Antibody Fv design against Leptonema illini Prp

The target was the ribosomal processing cysteine protease Prp from Leptonema illini.

Target sequence: MIEISLRSDSEGRLTELQATGHAGLAVKGNDILCAAVSALLENLAAGLSEVVKAAEVRRDGDELRILIRPEAATELLCGTTLLTLKRLQSQHPDRIRITIQPELS

Starting Fv, numbered sequentially along each chain: VH: EVQLVESGGGLVQPGGSLRLSCAASGFTFSRSTLHWVRQAPGKGLEWVASIDPKDGNTYYADSVKGRFTISADTSKNTAYLQMNSLRAEDTAVYYCARETRLAGFFPYVAYWGQGTLVTVSS VL: DIQMTQSPSSLSASVGDRVTITCRASQSNDDDFAWYQQKPGKAPKLLIYSASILISGVPSRFSGSRSGTDFTLTISSLQPEDFATYYCQQIDNGRLTFGQGTKVEIK

The two are predicted to dock like this:
Amino acid sequence: MIEISLRSDSEGRLTELQATGHAGLAVKGNDILCAAVSALLENLAAGLSEVVKAAEVRRDGDELRILIRPEAATELLCGTTLLTLKRLQSQHPDRIRITIQPELS
Amino acid sequence: EVQLVESGGGLVQPGGSLRLSCAASGFTFSRSTLHWVRQAPGKGLEWVASIDPKDGNTYYADSVKGRFTISADTSKNTAYLQMNSLRAEDTAVYYCARETRLAGFFPYVAYWGQGTLVTVSS
Amino acid sequence: DIQMTQSPSSLSASVGDRVTITCRASQSNDDDFAWYQQKPGKAPKLLIYSASILISGVPSRFSGSRSGTDFTLTISSLQPEDFATYYCQQIDNGRLTFGQGTKVEIK
Repeated sequence: MIEISLRSDSEGRLTELQATGHAGLAVKGNDILCAAVSALLENLAAGLSEVVKAAEVRRDGDELRILIRPEAATELLCGTTLLTLKRLQSQHPDRIRITIQPELS
Repeated sequence: EVQLVESGGGLVQPGGSLRLSCAASGFTFSRSTLHWVRQAPGKGLEWVASIDPKDGNTYYADSVKGRFTISADTSKNTAYLQMNSLRAEDTAVYYCARETRLAGFFPYVAYWGQGTLVTVSS
Repeated sequence: DIQMTQSPSSLSASVGDRVTITCRASQSNDDDFAWYQQKPGKAPKLLIYSASILISGVPSRFSGSRSGTDFTLTISSLQPEDFATYYCQQIDNGRLTFGQGTKVEIK
């Protein structure tokens, strides 16, 4: 099970992404979905931290955590990544779980 | 933290008028669409009206067009529902709810007030 | 113009049962579709939005899916706390449309 957990601020801007279970590698030829998700997440992490320079990325084993300082550029990168992840989830609902914690009162 | 507080409900006779308020806090009021959703006793949820405070666009359910007017005062972070020509079938709990977009794309309505009761009877 | 047909209107099931609630939309984009739980005397609570994204704190036994214009809420193993009324909802250009509701009773 690939787990993607999101947090947002009161404006709906992403402030954190945490992912686990995506490190099952295509090197065995049996886990193309894990490879696709890993590529999307690494592209997002690099875009946020190295290009926009508005995120901190932590990796610990199978866990990826991105702490995001939201701005227009981070929102665009996050939006396009979430769109694609959601489409993958729709095709593989038993393999990908996406959860969101919006800011609540 | 996001809060929505409805007020202005009460008992009113058919043909009467009432103005509901939704005081909002904890978010940028001018960037969010606000909705009024009502629920008659023992019945389902019915959308009533919405306003985007950024551009002033308004939308109404057919059941209330011409009788209800939604408005917003961005200086007070408050939305209003002016209800005229009230009928018994308008009796309901009226909720204020906020539409937000996750990452600018995915709309959701997660933030609801507690509701205010409007009773229309003789 | 969007019409939402939610079924069933009510159901009774035992703890541990798999429960499925369906909404058919006349026109639909899954990015604009949500599921709510409502208990008596409370405001509706968002469970799932964008057809399949789960709100944090909602038990993983809840899931949403789409096939064409048919949207499904599934509870994989019904628990006593899941008795409530469930609503589907769609956003269409500033408007909301709700399904009629499904009352879930636990035997």

Every structure and binding outcome described here came from computational prediction, and none was measured.

The first step, light-chain I55L, was predicted to be neutral with respect to affinity. In CDR-L2, isoleucine had rested against target P102. Leucine reached both target I100 and P102, but heavy-chain Y108 lost its own contact with P102, suggesting an even trade. The starting design remained the incumbent, the best design so far and the basis for the next step.

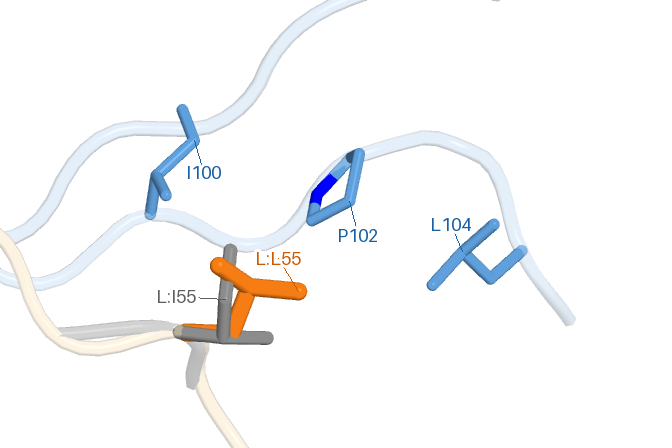
Light-chain I55L beside target I100, P102 and L104, with the old side chain gray, the new one orange and target residues blue. Throughout, dashed lines are the polar contacts of just the one model drawn; the description keeps to bonds found in a majority of the models.

Heavy-chain R101G, A103P and F106P together lowered predicted binding and were dropped. All three lay in CDR-H3, where position 101 only grazed the target with either residue. Proline has no amide hydrogen to donate, and at 103 it lost the backbone hydrogen bond to target G12. At 106 it gave up phenylalanine's packing against target helix residues L82, L83 and K86. Either loss could have contributed.

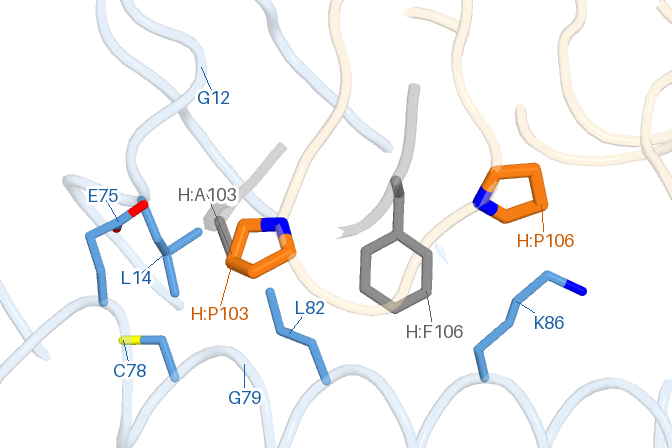
Heavy-chain A103P and F106P with target G12, L14, C78, G79, L82 and K86.

After heavy-chain R98H with light-chain Y49W and I53Y, the modelled interface was plausibly less stable. Histidine lost arginine's hydrogen bond to the backbone of target S10, while tryptophan kept the framework contact with target I100. Tyrosine left I100 and hydrogen-bonded to the backbone of target L82 and K86. The new polar contacts apparently did not repay the losses, and the incumbent stayed.

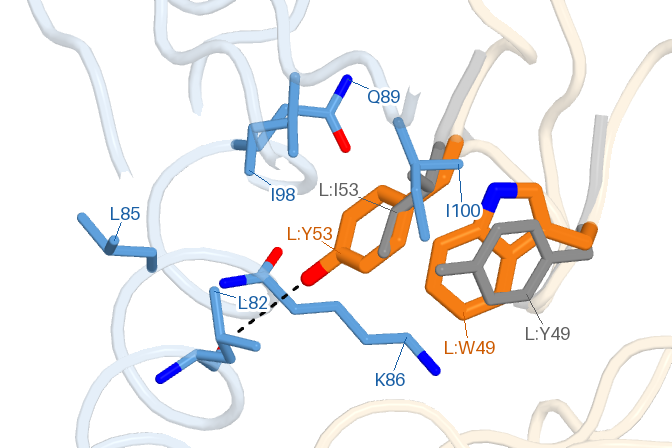
Light-chain I53Y and Y49W with target L82, K86, I98 and I100.

The heavy-chain T28I and A103L swaps, with light-chain S52T, enhanced predicted affinity. Leucine kept alanine's backbone bond to target G12 and its packing against L14 and C78, and extended to target E75, G79 and L82, probably covering this largely nonpolar surface better. Isoleucine, in CDR-H1, exchanged a side-chain hydrogen bond to target E11 for packing, while threonine hydrogen-bonded to target K86 as well as Q89. No swap could be credited alone, and all three entered the incumbent.

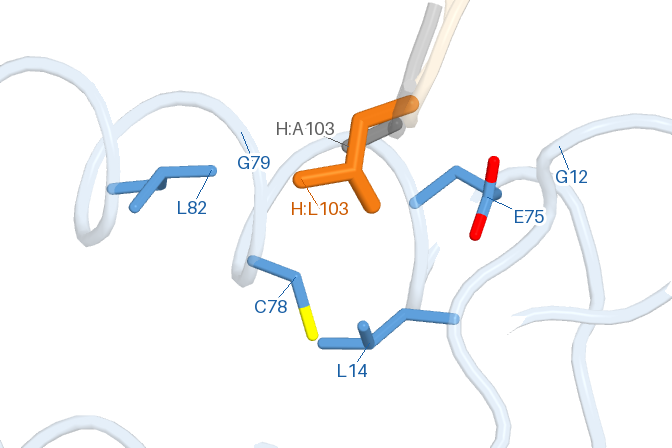
Heavy-chain A103L with target G12, L14, E75, C78, G79 and L82.

Heavy-chain T33I and F105L with light-chain D30S and N93G raised predicted binding and were carried forward. Only heavy-chain 105 held a consistent target contact: phenylalanine had lain against target G79, and leucine added L83. A branched aliphatic side chain may have fitted that helix face better, although indirect effects of the other three swaps could not be excluded.

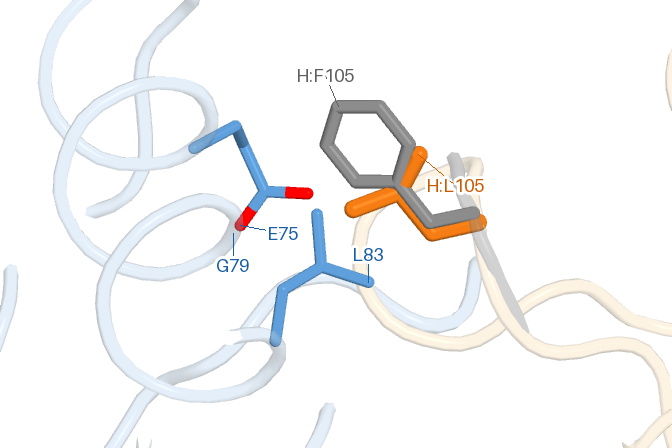
Heavy-chain F105L with target E75, G79 and L83.

The modelled interface after heavy-chain R98E and L102Q with light-chain S56G was plausibly far less stable, and the swaps were discarded. In the incumbent, heavy-chain R98 bonded to the backbone of target S10 and formed a salt bridge with target E11. Glutamate did neither and may have repelled E11, which also lost its bond to heavy-chain I28. Glutamine kept leucine's contact with target I100 and added a hydrogen bond to G12. Glycine preserved the backbone pairing with target I100 but no longer packed against Q101.

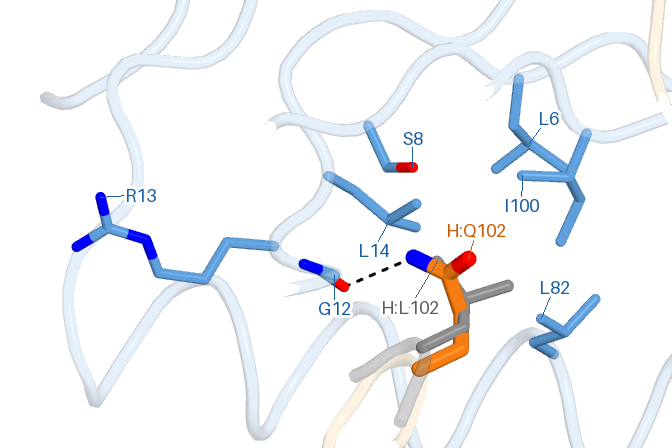
Heavy-chain L102Q with target G12, L14, L82 and I100.

The heavy-chain G26P and F27I swaps, with light-chain I55E and S56E, greatly reduced predicted affinity and were not kept. Heavy-chain 26 lost its backbone bond to target S10, position 27 lost its glancing contacts, and heavy-chain I28 and R98 lost hydrogen bonds to the same target loop. Light-chain E55 left target P102, while E56 touched P102 but gave up the backbone pairing with target I100. Two separate anchors thus appeared to suffer at once.

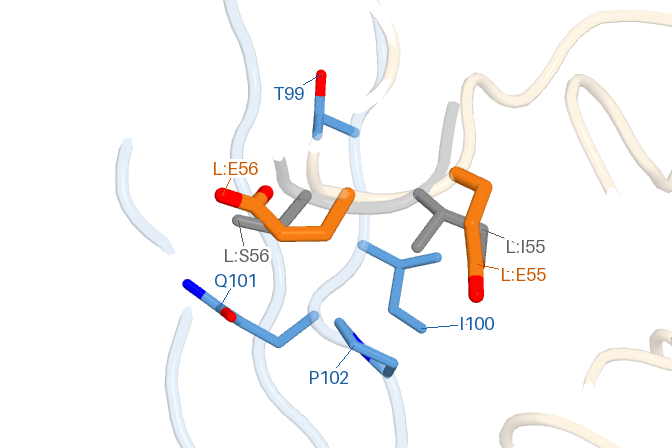
Light-chain S56E and I55E with target T99, I100, Q101 and P102.

On its own, heavy-chain A110Y raised predicted binding and joined the incumbent. Alanine at this CDR-H3 position had made no lasting contact with the target. Tyrosine packed against target P102, and neighbouring heavy-chain Y111 gained a contact with target S105. Aromatic rings often sit well against proline, which was a likely reason for the gain.

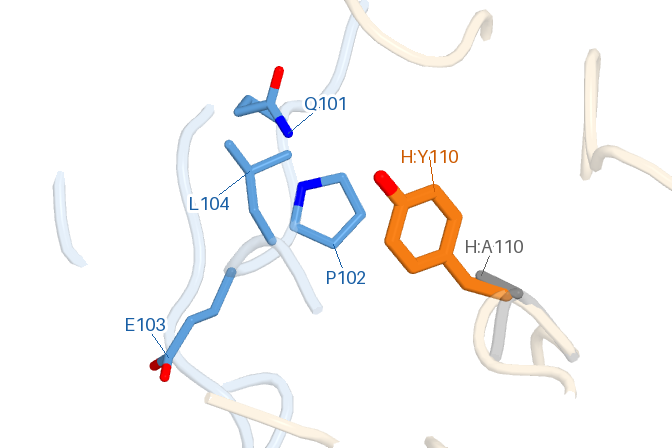
Heavy-chain A110Y with target Q101, P102, E103 and L104.

After heavy-chain R31T, L103P and F106P, the computed interface was plausibly less stable, so the incumbent stood. Threonine hydrogen-bonded to target E11, which arginine had only brushed. However, proline at 103 lost the bond to target G12 and the packing with L14 and L82, proline at 106 lost hold of the target helix, and heavy-chain L105 came away too. One added hydrogen bond seemed poor compensation for that much nonpolar contact.

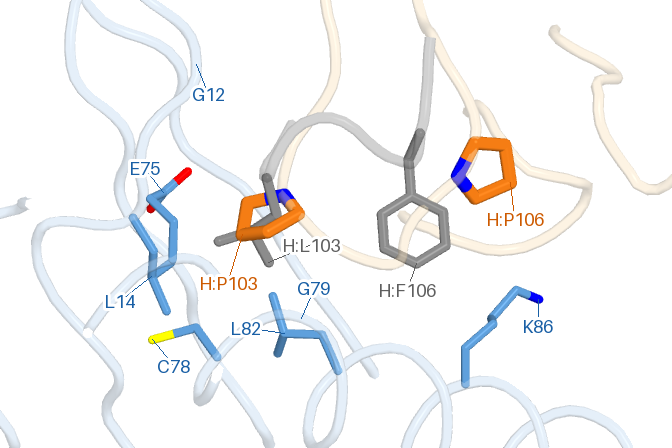
Heavy-chain L103P and F106P with target G12, L14, E75, C78, L82 and K86.

The light-chain S56Y swap was neutral for predicted affinity and was not adopted. Like serine, tyrosine paired through its backbone with target I100 and lay against Q101. The larger ring found no additional partner.

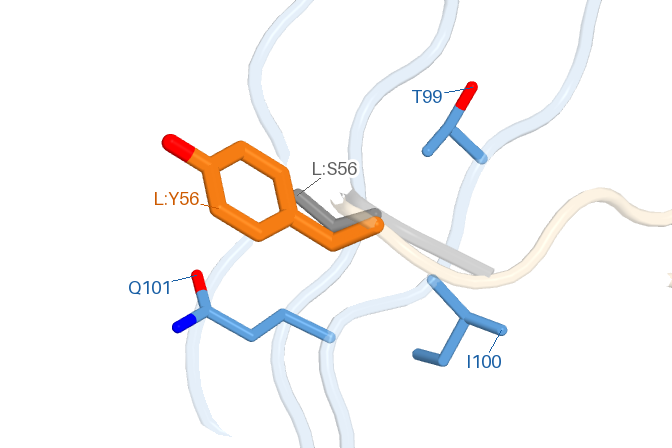
Light-chain S56Y with target T99, I100 and Q101.

Heavy-chain L103P alone lowered predicted binding, and leucine was retained. Proline still touched target E75, C78, G79 and L82, but lost L14 and the backbone bond to G12. The salt bridge from heavy-chain R98 to target E11 also went, as did the contact between heavy-chain L105 and target L83. This step showed that proline at 103 was unfavorable even with heavy-chain F106 intact, probably in part because it could not donate a backbone hydrogen bond.

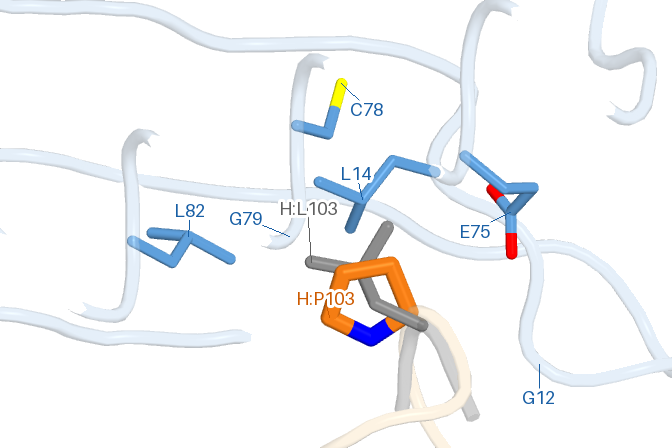
Heavy-chain L103P with target G12, L14, E75, C78, G79 and L82.

The modelled interface after light-chain S56N was plausibly as stable as before, leaving the incumbent unchanged. Asparagine kept serine's backbone pairing with target I100 and its packing against Q101, and added a hydrogen bond to Q101. Such a bond may gain little when it merely replaces bonds to water.

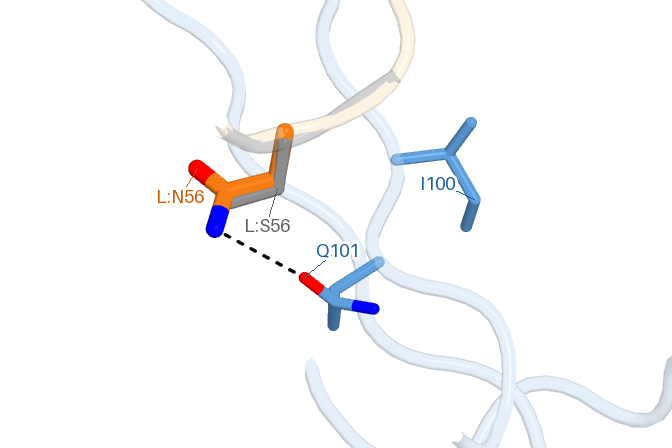
Light-chain S56N with target I100 and Q101.

The light-chain I53L swap made no clear difference to predicted affinity and was set aside. Isoleucine had touched target I98 and I100, whereas leucine touched I98 and K86. Heavy-chain Y108 also picked up target P102. The two equally sized hydrophobic residues seemed interchangeable at this spot between the target's helix and strand.

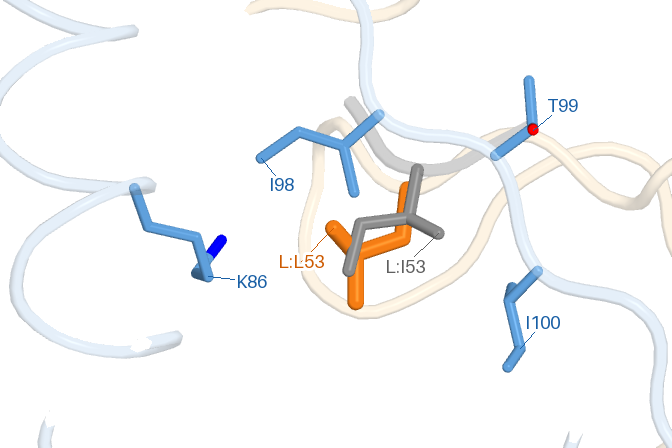
Light-chain I53L with target K86, I98, T99 and I100.

Heavy-chain I28W, L103K and Y110I with light-chain S56L sharply lowered predicted binding and were rejected. Tryptophan still met target E11, isoleucine met target P102, and leucine met target I100 and Q101. Lysine kept the previous contacts at 103 and added a salt bridge and a hydrogen bond to target E75. These contacts did not explain so large a drop. Nearby, though, heavy-chain L105 lost target L83 and heavy-chain F106 lost target L82 and L83, so the new charge may have disturbed the hydrophobic cluster.

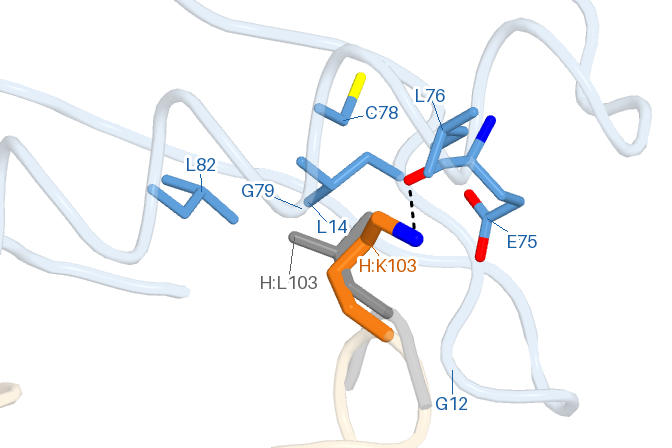
Heavy-chain L103K with target G12, L14, E75, C78, G79 and L82.

With heavy-chain I28E, L103F and F106G, the predicted interface was plausibly less stable, and the incumbent was kept. Glutamate retained the backbone bond to target E11 but stopped packing against that like-charged residue. Phenylalanine, perhaps too bulky, touched only target E75 and lost the bond to G12. Glycine left the target helix, and heavy-chain L105 shifted from target G79 and L83 toward the vacated L82 and K86.

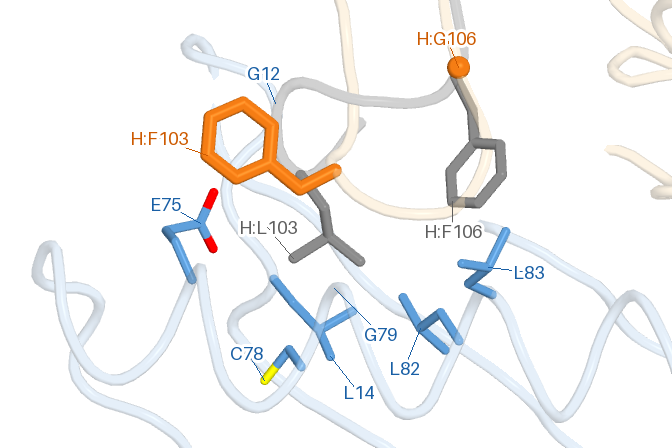
Heavy-chain L103F and F106G with target G12, L14, E75, G79, L82 and L83.

The best design overall was the incumbent established by heavy-chain A110Y. It carried heavy-chain T28I, T33I, A103L, F105L and A110Y, and light-chain D30S, S52T and N93G. It was predicted to bind far better than the starting Fv, and its interface was modelled with confidence.

Final sequence: VH: EVQLVESGGGLVQPGGSLRLSCAASGFIFSRSILHWVRQAPGKGLEWVASIDPKDGNTYYADSVKGRFTISADTSKNTAYLQMNSLRAEDTAVYYCARETRLLGLFPYVYYWGQGTLVTVSS VL: DIQMTQSPSSLSASVGDRVTITCRASQSNSDDFAWYQQKPGKAPKLLIYSATILISGVPSRFSGSRSGTDFTLTISSLQPEDFATYYCQQIDGGRLTFGQGTKVEIK

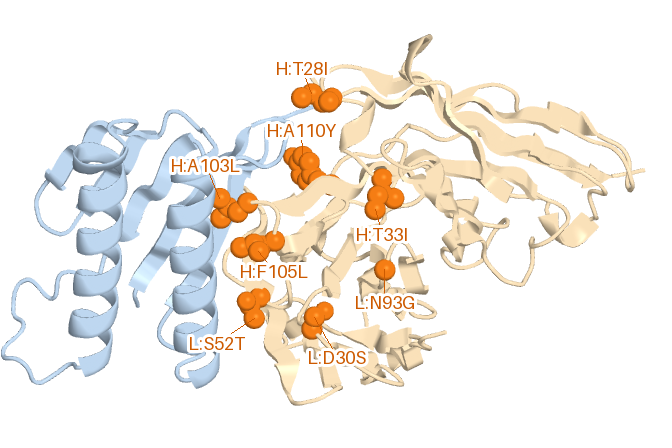
The whole final complex, with the target pale blue, the binder pale orange and side chains that differ from the start as orange spheres.

Taken together, the predictions favored a hydrophobic CDR-H3 against target L14 and the helix running through E75 to K86. The preferred combination was leucine at heavy-chain 103 and 105 and phenylalanine at 106, with the backbone of 103 bonded to target G12. They also favored tyrosine at heavy-chain 110 against target P102, the only gain traced to a single swap. At target S10 and E11, the preferred designs kept arginine at heavy-chain 98 and the backbone bonds from heavy-chain G26 and I28.

On the light chain, the predictions favored keeping the backbones of positions 54 and 56 paired with the target strand at I98 and I100. Light-chain 53 and 55 each accepted isoleucine or leucine, and 56 accepted serine, tyrosine or asparagine. In the best design, light-chain D31, S50 and T52 supplied acidic or hydroxyl partners for target K86, with T52 also reaching target Q89.

The clearest single residue to avoid was proline at heavy-chain 103. Other warnings came only from combined swaps: proline or glycine at heavy-chain 106, lysine or phenylalanine at heavy-chain 103, replacement of heavy-chain R98, proline at heavy-chain 26, and glutamate at heavy-chain 28 or light-chain 55 and 56. Extra polar contacts did not rescue predicted binding when hydrophobic packing or backbone bonds were lost.